# Side-chain replacements in a minibinder against a bacterial leucine-rich repeat protein

The target was a bacterial leucine-rich repeat domain-containing protein, or one domain of it: MKLWIRRICLTAALLSPAGAPAAAFADQAAAAHEPRAAETAAAEALTRLGIPLQRDPEGVVRWIEADQGQFTDEALARLPALRSLEWLEIGGGRVTPAGLAHLQNATALRRLYIHDIDLGANPLPWLSGLPNLEALALRHTGTDGAVLKHLTSKSLTVLNLSGNPVGDNAMEAVARLRQLEVLALADTKVTGAGIASLEGMPRLNELNIMRCDIRDGDLQSFLSMPNLRIVYAEGTPLGDMAVHGIVQRFPMLAIFR

The starting design was a three-helix minibinder of 63 residues: RRRRADWRAFREIKRQFRDVLNARQQGNDDADEALEELFELFDEYEDDEEFKRLKKKIEKYFE

Computed backbone of the complex, before any changes:
């Protein structure tokens, strides 16, 4: 019983709706909508601009994974017409903060991944207009964390600020995101003092602090995060004996170094 | 395009890994069974470098 129930649940989780037969999607289509004329025109324009589009079985654009520098500010200006866009990746390209401001009404967005684009310390205030956002990644964008005051979505469970000049002073703002489950801070300026600001976060279960200045004396902060399980700590000055001592006493905690 | 499909698989793998860790904290015999199931999941992704790297990290952790 236990083994095949777990296999059935695991197989169902890996056979995402995107891989399901067309008949299964047709049964769920009562919640879907037909593309409007404006959505069709924008999709055609985006295709001419080289933006890869992914559609659901009803032909509605829901996902864009553009990690090869395909985006420009011109292409971003077409995105407001894609009213069902729920997944957006923008990697590289000739994109500015002004171009990204076209996202201010992309209220269907659940996952937003922006990487390898120089945005500086711009606060991106339009983020406050994304009420359904579940995941935000700003990797290698130059942010110092000014964006954090605009992350007002109550659905946000994943935050990735890796590869940025984010320091300890931003971690109090991160700690206000009480629903956060996954936090990535690899290659940032965060130290143990910043990690201490995260103590008591009730849902945080995964923390990436690779190549941060986290030391043996900072390990006790992990024990003050009641659901923390997985810590990626490669490239930190953590010592083998200190890590071994803590995970031996607290085997629910995995620290990779 | 592959990131969306991979995200669900990674989320499930990490969820099962947390189940293993919770079972070990409780001294539960189910931990060994849960670990076996987790590694069977990795077999479905044997050609993917990111999944292989995560599998090796987890294997080394339990050596």
């Amino acid at each position: 019983m236990k083994l095949w129930i777990r296999r059935i649940c695991l197989t169902a989780a890996l056979l995402s709706p995107a891989g399901a037969p067309a008949a299964a999607f047709a049964d769920q289509a009562a919640a879907a909508h037909e593309p409007r004329a404006a959505e069709t025109a924008a999709a055609e324009a985006l295709t001419r601009l080289g933006i890869p589009l992914q559609r659901d079985p009803e032909g509605v654009v829901r996902w864009i994974e553009a990690d090869q520098g395909q985006f420009t500010d011109e292409a971003l200006a077409r995105l407001p017409a894609l009213r069902s866009l729920e997944w957006l990746e923008i990697g590289g390209g000739r994109v500015t903060p002004a171009g990204l401001a076209h996202l201010q009404n992309a209220t269907a967005l659940r996952r937003l991944y922006i990487h390898d684009i120089d945005l500086g310390a711009n606060p991106l205030p339009w983020l406050s207009g994304l009420p359904n956002l579940e995941a935000l990644a700003l990797r290698h964008t130059g942010t110092d964390g000014a964006v954090l005051k605009h992350l007002t979505s109550k659905s946000l469970t994943v935050l990735n600020l890796s590869g940025n000049p984010v320091g300890d002073n931003a971690m109090e703002a991160v700690a206000r995101l009480r629903q956060l489950e996954v936090l990535a801070l690899a290659d940032t300026k965060v130290t143990g003092a910043g990690i201490a600001s995260l103590e008591g976060m009730p849902r945080l279960n995964e923390l990436n602090i690779m190549r941060c200045d986290i030391r043996d004396g900072d390990l006790q902060s992990f024990l003050s995060m009641p659901n923390l399980r997985i810590v990626y700590a490669e490239g930190t000055p953590l010592g083998d004996m200190a890590v071994h001592g803590i995970v031996q006493r607290f085997p629910m905690l995995a620290i990779f170094r | 395009r592959r990131r969306r499909a991979d995200w669900r698989a990674f989320r499930e793998i990490k969820r099962q890994f947390r189940d293993v860790l919770n079972a070990r904290q409780q001294g539960n015999d189910d931990a060994d069974e849960a670990l076996e199931e987790l590694f069977e999941l990795f077999d479905e992704y044997e050609d993917d470098e990111e999944f292989k790297r995560l599998k090796k990290k987890i294997e080394k952790y339990f050596e």

The site ran from target Trp63 and Trp87, past charged Glu89, Arg111, Glu206 and Arg229, to a nonpolar patch of Ile230, Met252, Ala254 and Phe256. Binder helix 1 spanned it, and helix 3 joined at the patch. All structures and binding effects came from computation rather than measurement.

Each mutant was made from and compared with the best design so far, and was set aside unless stated otherwise. Replaced residues are the binder's, and their contact partners are the target's.

(1) The replacements p.Ala34Ser and p.Leu41Phe altered two helix 2 residues without stable target contacts. The mutant was expected to be a far weaker binder. The binder shifted, but neither new residue engaged the target, so contacts did not explain the loss.

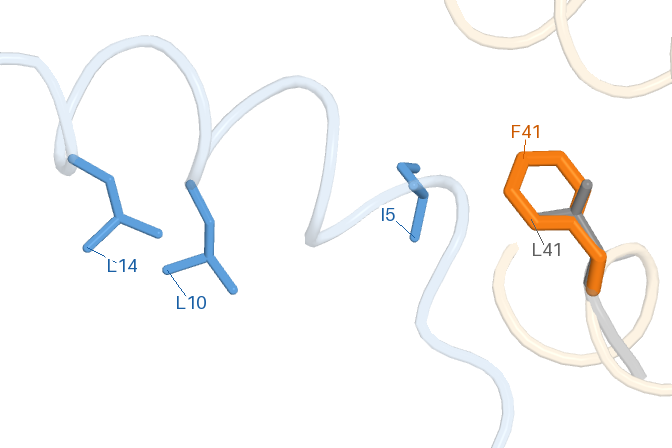
Replacement p.Leu41Phe (old side chain gray, new orange) near target Ile5, Leu10 and Leu14 (blue). These views use one predicted model apiece and draw its polar contacts as dashes; the discussion ignores those that don't recur across predictions.

(2) In helix 1, p.Asp19Glu lengthened an acid that had no regular partner. Weaker binding was predicted. Glu19 also found no partner, and the binder moved for no evident reason.

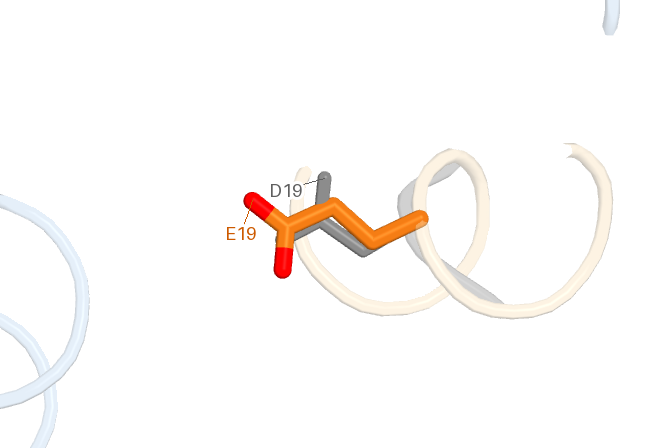
Replacement p.Asp19Glu, with no target residue close enough to draw.

(3) Lys57 in helix 3, salt-bridged to Glu234 and resting against Phe256, underwent p.Lys57Asn. Expected binding was about unchanged. Asn57 kept only the Phe256 contact, suggesting that the bridge was dispensable.

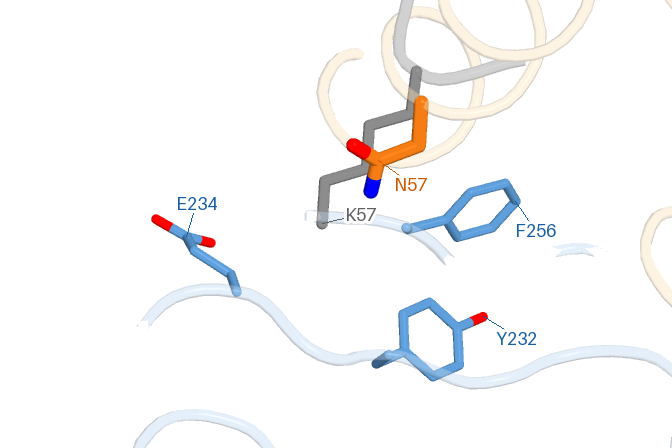
Replacement p.Lys57Asn near target Tyr232, Glu234 and Phe256.

(4) This mutant paired p.Glu12Ala, at a noncontacting position, with p.Tyr61Phe, where tyrosine touched Ala254 and Phe256 and hydrogen-bonded to the Leu253 backbone. A much weaker binder was expected. It could not be placed reliably; losing the hydroxyl may have mattered, but neither replacement was tested alone.

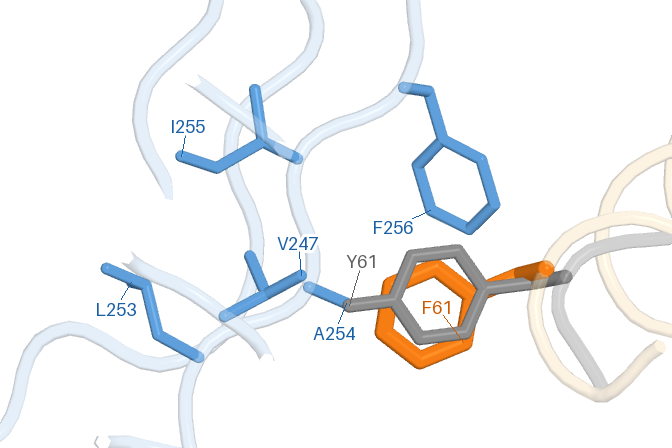
Replacement p.Tyr61Phe, overlaid on the earlier pose, near target Leu253, Ala254 and Phe256.

(5) With p.Tyr61His, the same tyrosine beside Leu253, Ala254 and Phe256 became a smaller polar ring. The mutant was expected to be a stronger binder and became the best design so far. His61 lost the backbone bond and lay against Val247 and Ala254, perhaps letting the shifted binder sit more comfortably.

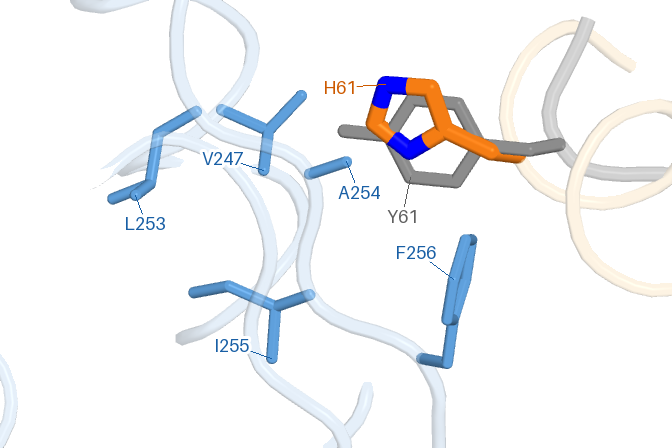
Replacement p.Tyr61His near target Val247, Leu253 and Ala254.

(6) Gln16, which made no lasting contact from helix 1, became nonpolar through p.Gln16Met. Predicted binding was far weaker. No dependable binding mode emerged, leaving the cause unclear.

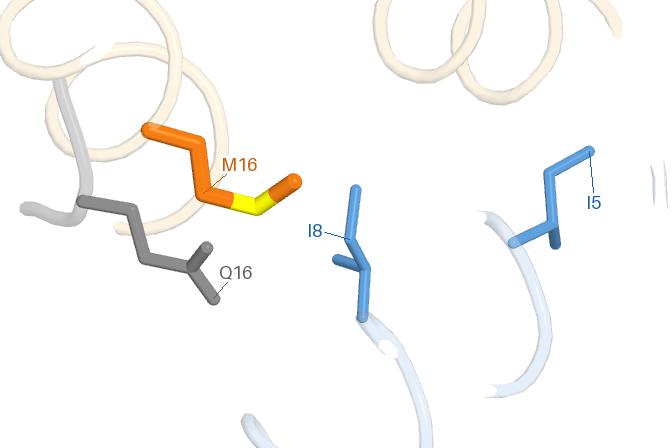
Replacement p.Gln16Met near target Ile5 and Ile8.

(7) The replacement p.Gln25Leu changed a glutamine that leaned on Met252. This was expected to make a much weaker binder. Its placement was uncertain, but branched leucine may have fitted poorly there.

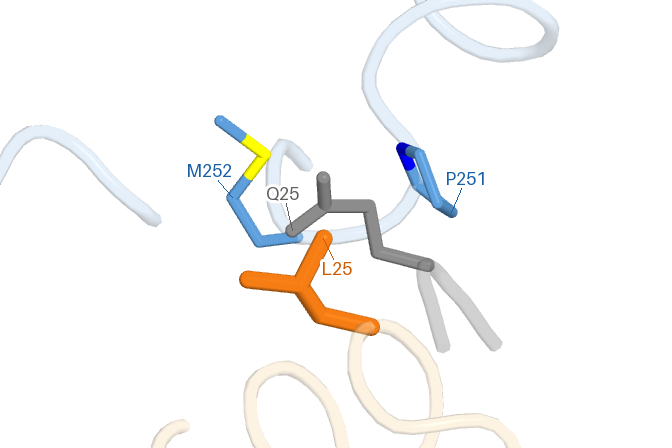
Replacement p.Gln25Leu near target Pro251 and Met252.

(8) Next, p.Gln25Ala shortened that neighbour of Met252, while p.Lys57Asn removed the lysine contacting Glu234 and Phe256. A stronger binder was expected, and both replacements were carried forward. Ala25 nestled against Pro251 and Met252, and Asn57 retained Phe256. Binder Lys14 gained a hydrogen bond to Tyr232 and binder Asp30 reached Trp4, although His61 left Val247. Since p.Lys57Asn alone had been neutral, the close fit of alanine probably helped.

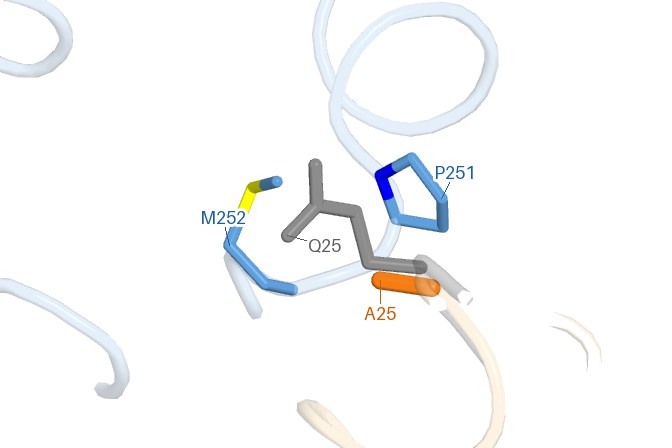
Replacement p.Gln25Ala near target Pro251 and Met252.

(9) In helix 3, p.Leu54Phe enlarged a residue that only grazed Tyr232 and Phe256. The mutant was expected to bind about equally well. Phe54 packed against both rings, but losses elsewhere, including the bond from binder Arg4 to Glu65, may have offset this.

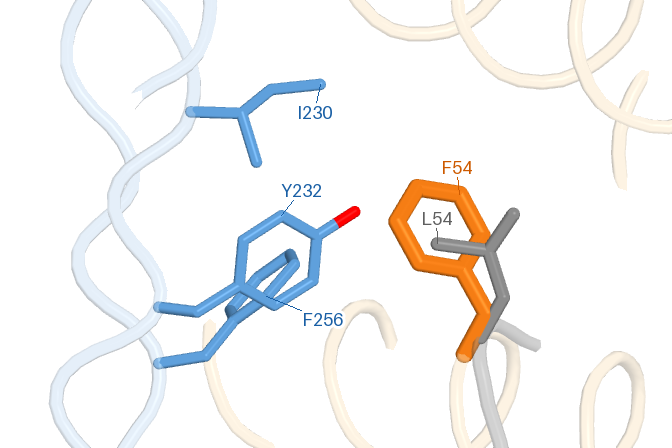
Replacement p.Leu54Phe near target Ile230, Tyr232 and Phe256.

(10) Four replacements came together: p.Arg4Ile, p.Trp7Met, p.Lys14Phe and p.Phe17Leu. Arg4 had contacted Gln54, Trp63, Glu65 and Trp87; Trp7 had touched Trp87 and Arg111; Lys14 had engaged Glu206, Ile230 and Tyr232; and Phe17 had covered Ile230, Ala254 and Phe256. Expected binding fell steeply. No reliable complex emerged, plausibly because several anchors changed at once.

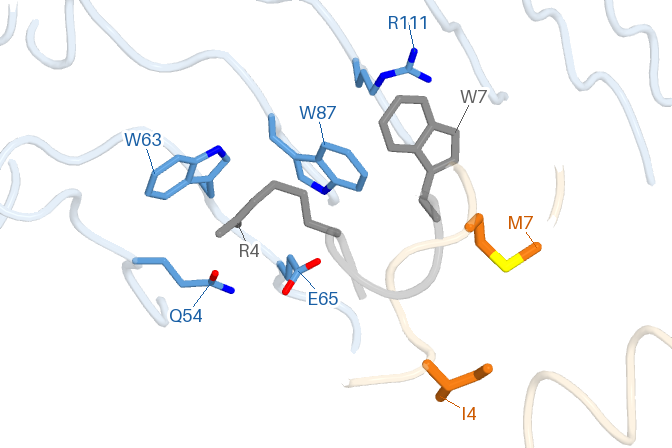
Replacements p.Arg4Ile and p.Trp7Met, overlaid on the earlier pose, near target Trp63, Trp87 and Arg111.

(11) Here p.Gln16Asn shortened a noncontacting residue, and p.Asn57Lys restored lysine where asparagine touched Phe256. The result was expected to be a far weaker binder. The Glu234 bridge returned, but binder Arg4 lost Glu65 and Trp87, and Lys14 lost Ile230. Either replacement could have unsettled helix 1.

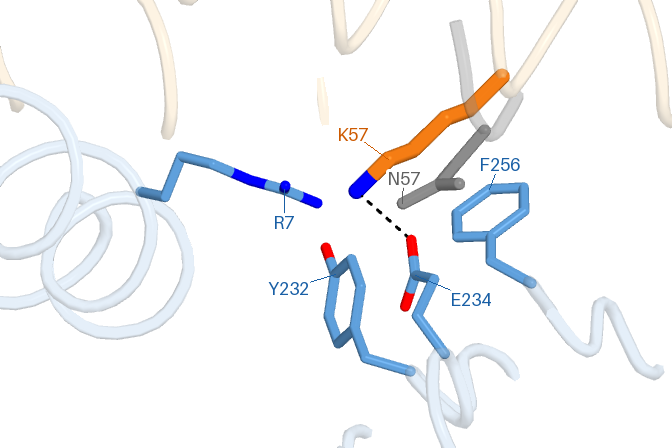
Replacement p.Asn57Lys near target Tyr232, Glu234 and Phe256.

(12) The pair p.Asp19Lys and p.Ala31Phe changed an aspartate that now touched Ile8 and an alanine that brushed Trp4. A weaker binder was expected. It adopted a different pose in which neither new residue held a contact; the reversed charge or the added bulk might have been responsible.

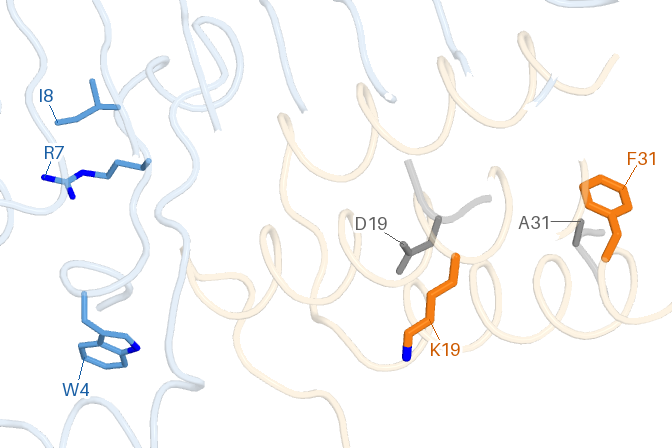
Replacements p.Asp19Lys and p.Ala31Phe near target Trp4, Arg7 and Ile8.

(13) This mutant combined p.Trp7Arg, p.Arg11Glu, p.Asn22Asp and p.Leu54Phe. Previously, Trp7 lay against Trp87 and Arg111, Arg11 faced the like charge of Arg111, Asn22 hydrogen-bonded to Arg229, and Leu54 skimmed Tyr232 and Phe256. The mutant was expected to be a stronger binder, and all four replacements were kept. Salt bridges formed from binder Arg7 to Glu89, Glu11 to Arg111, and Asp22 to Arg229. Arg7 also touched Trp87 and Tyr113, while Phe54 met Tyr232 and Phe256. Better charge matching was the likely reason, as p.Leu54Phe alone had changed little, but no single bridge could be credited.

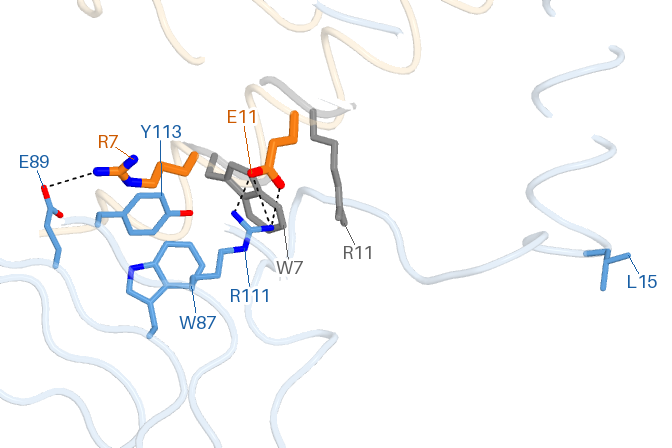
Replacements p.Trp7Arg and p.Arg11Glu near target Trp87, Glu89, Arg111 and Tyr113.

(14) Bulky side chains entered through p.Ala5Leu, p.Arg8Trp, p.Asp30Phe and p.Asp32Tyr. Ala5 and Asp32 had lacked partners, Arg8 had sat near Arg111, and Asp30 had touched Lys2 and Trp4. Binding was predicted to be much weaker. Trp8 reached Ala20 and Ala24, but Phe30 scarcely met Trp4, and binder Arg4 lost its hydrogen bonds to Gln54 and Glu65. These losses apparently outweighed the new packing.

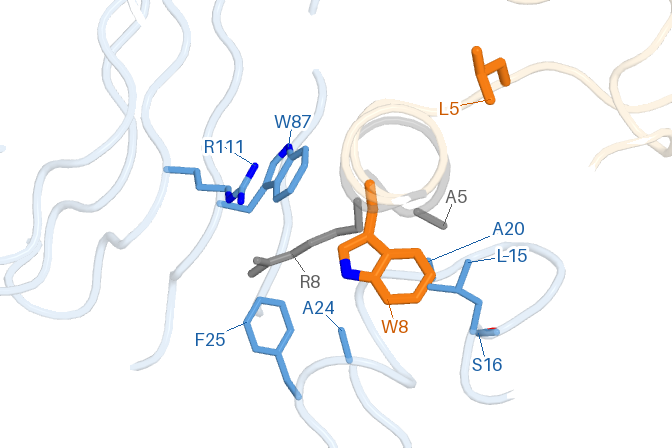
Replacements p.Arg8Trp and p.Ala5Leu near target Ala20, Ala24, Trp87 and Arg111.

(15) The replacement p.Gln16Met recurred, with Gln16 still lacking a stable partner. This time an about equally strong binder was expected. Met16 touched Thr11 without evident benefit. The contrast with mutant 6 suggested that its effect depended on the surrounding sequence.

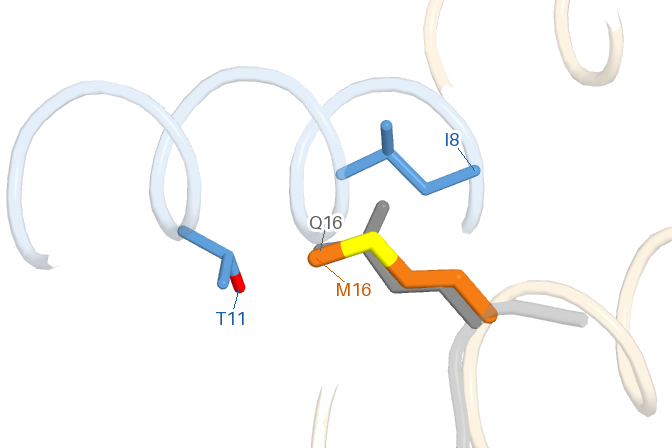
Replacement p.Gln16Met near target Ile8 and Thr11.

(16) Together, p.Arg3His and p.Lys14Ile changed an arginine bridged to Asp67 and Glu89 and a lysine bridged to Glu206. The expectation was a far weaker binder. It had no trustworthy placement, possibly because these target acids lost positive partners.

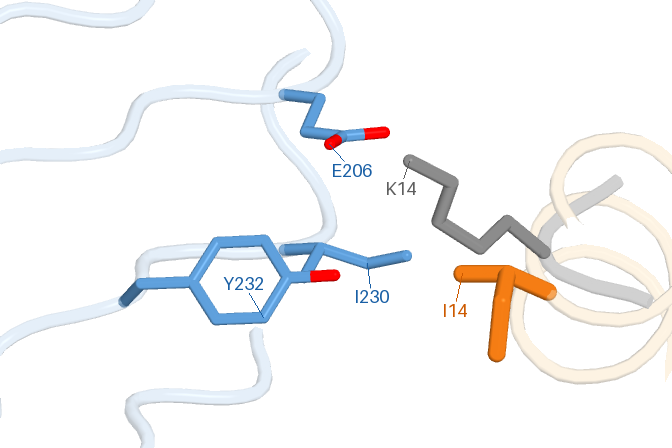
Replacement p.Lys14Ile, overlaid on the earlier pose, near target Glu206, Ile230 and Tyr232.

(17) Alone, p.Lys14Met exchanged the partner of Glu206 for an uncharged chain of similar size. Predicted affinity dropped sharply. The binder shifted, and Met14 made only glancing contact with Glu206, Ile230 and Tyr232, implying that the lysine's charge mattered.

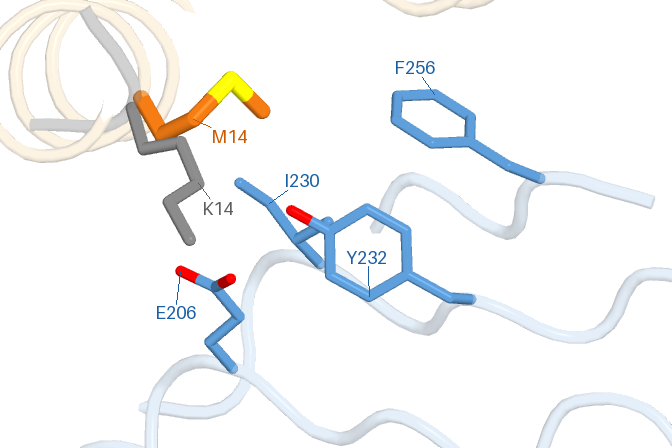
Replacement p.Lys14Met near target Glu206, Ile230 and Tyr232.

(18) The replacements p.Arg4Leu and p.Asp30Ile removed two charges. Arg4 had bonded to Gln54 and Glu65 while lying against Trp63 and Trp87, and Asp30 had touched Lys2 and Trp4. The mutant was expected to be a weaker binder. Leu4 kept both tryptophan contacts without the hydrogen bonds, and Ile30 disengaged; either loss could have contributed.

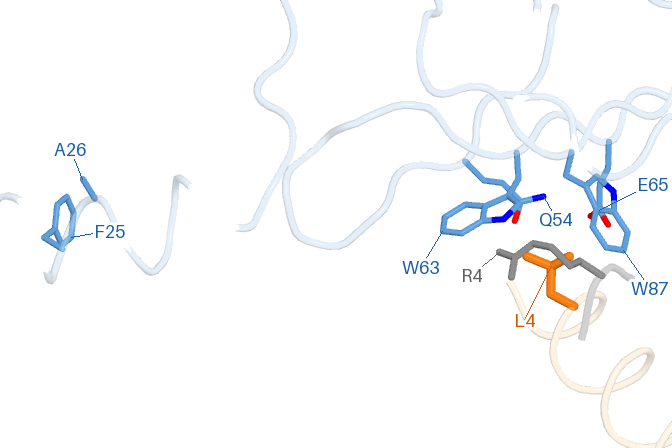
Replacement p.Arg4Leu near target Gln54, Trp63, Glu65 and Trp87.

The best design overall was mutant 13, expected to be a far stronger binder than the start. It carried p.Trp7Arg, p.Arg11Glu, p.Asn22Asp, p.Gln25Ala, p.Leu54Phe, p.Lys57Asn and p.Tyr61His.

Its sequence was: RRRRADRRAFEEIKRQFRDVLDARAQGNDDADEALEELFELFDEYEDDEEFKRFKKNIEKHFE

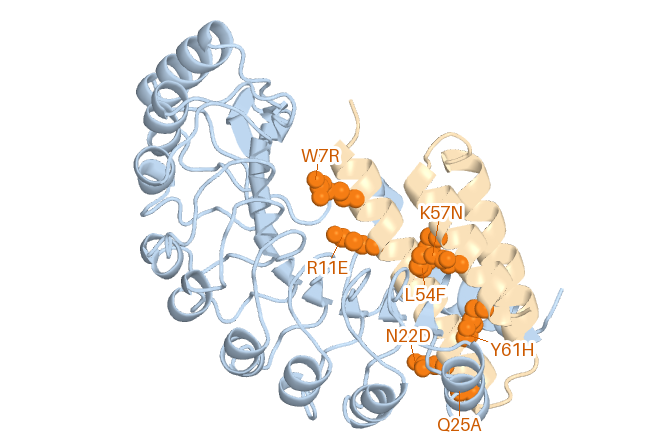
The final complex, with the target pale blue, the binder pale orange and side chains differing from the start as orange spheres.

The predictions favored a helix 1 whose charges complemented the target: binder Arg3 and Arg7 near Glu89, Lys14 at Glu206, and acids at positions 11 and 22 facing Arg111 and Arg229. Of these, only Lys14 was tested alone. Binder Arg4 supplied both hydrogen bonds and tryptophan packing. Around the nonpolar patch, the favored binder retained Phe17, Arg18 and Leu21, with a small residue at 25 and histidine at 61, while position 54 accepted leucine or phenylalanine. The predictions disfavored nonpolar residues at binder position 14, leucine at 25, and combinations that traded polar contacts at 4 and 30 for hydrophobic bulk.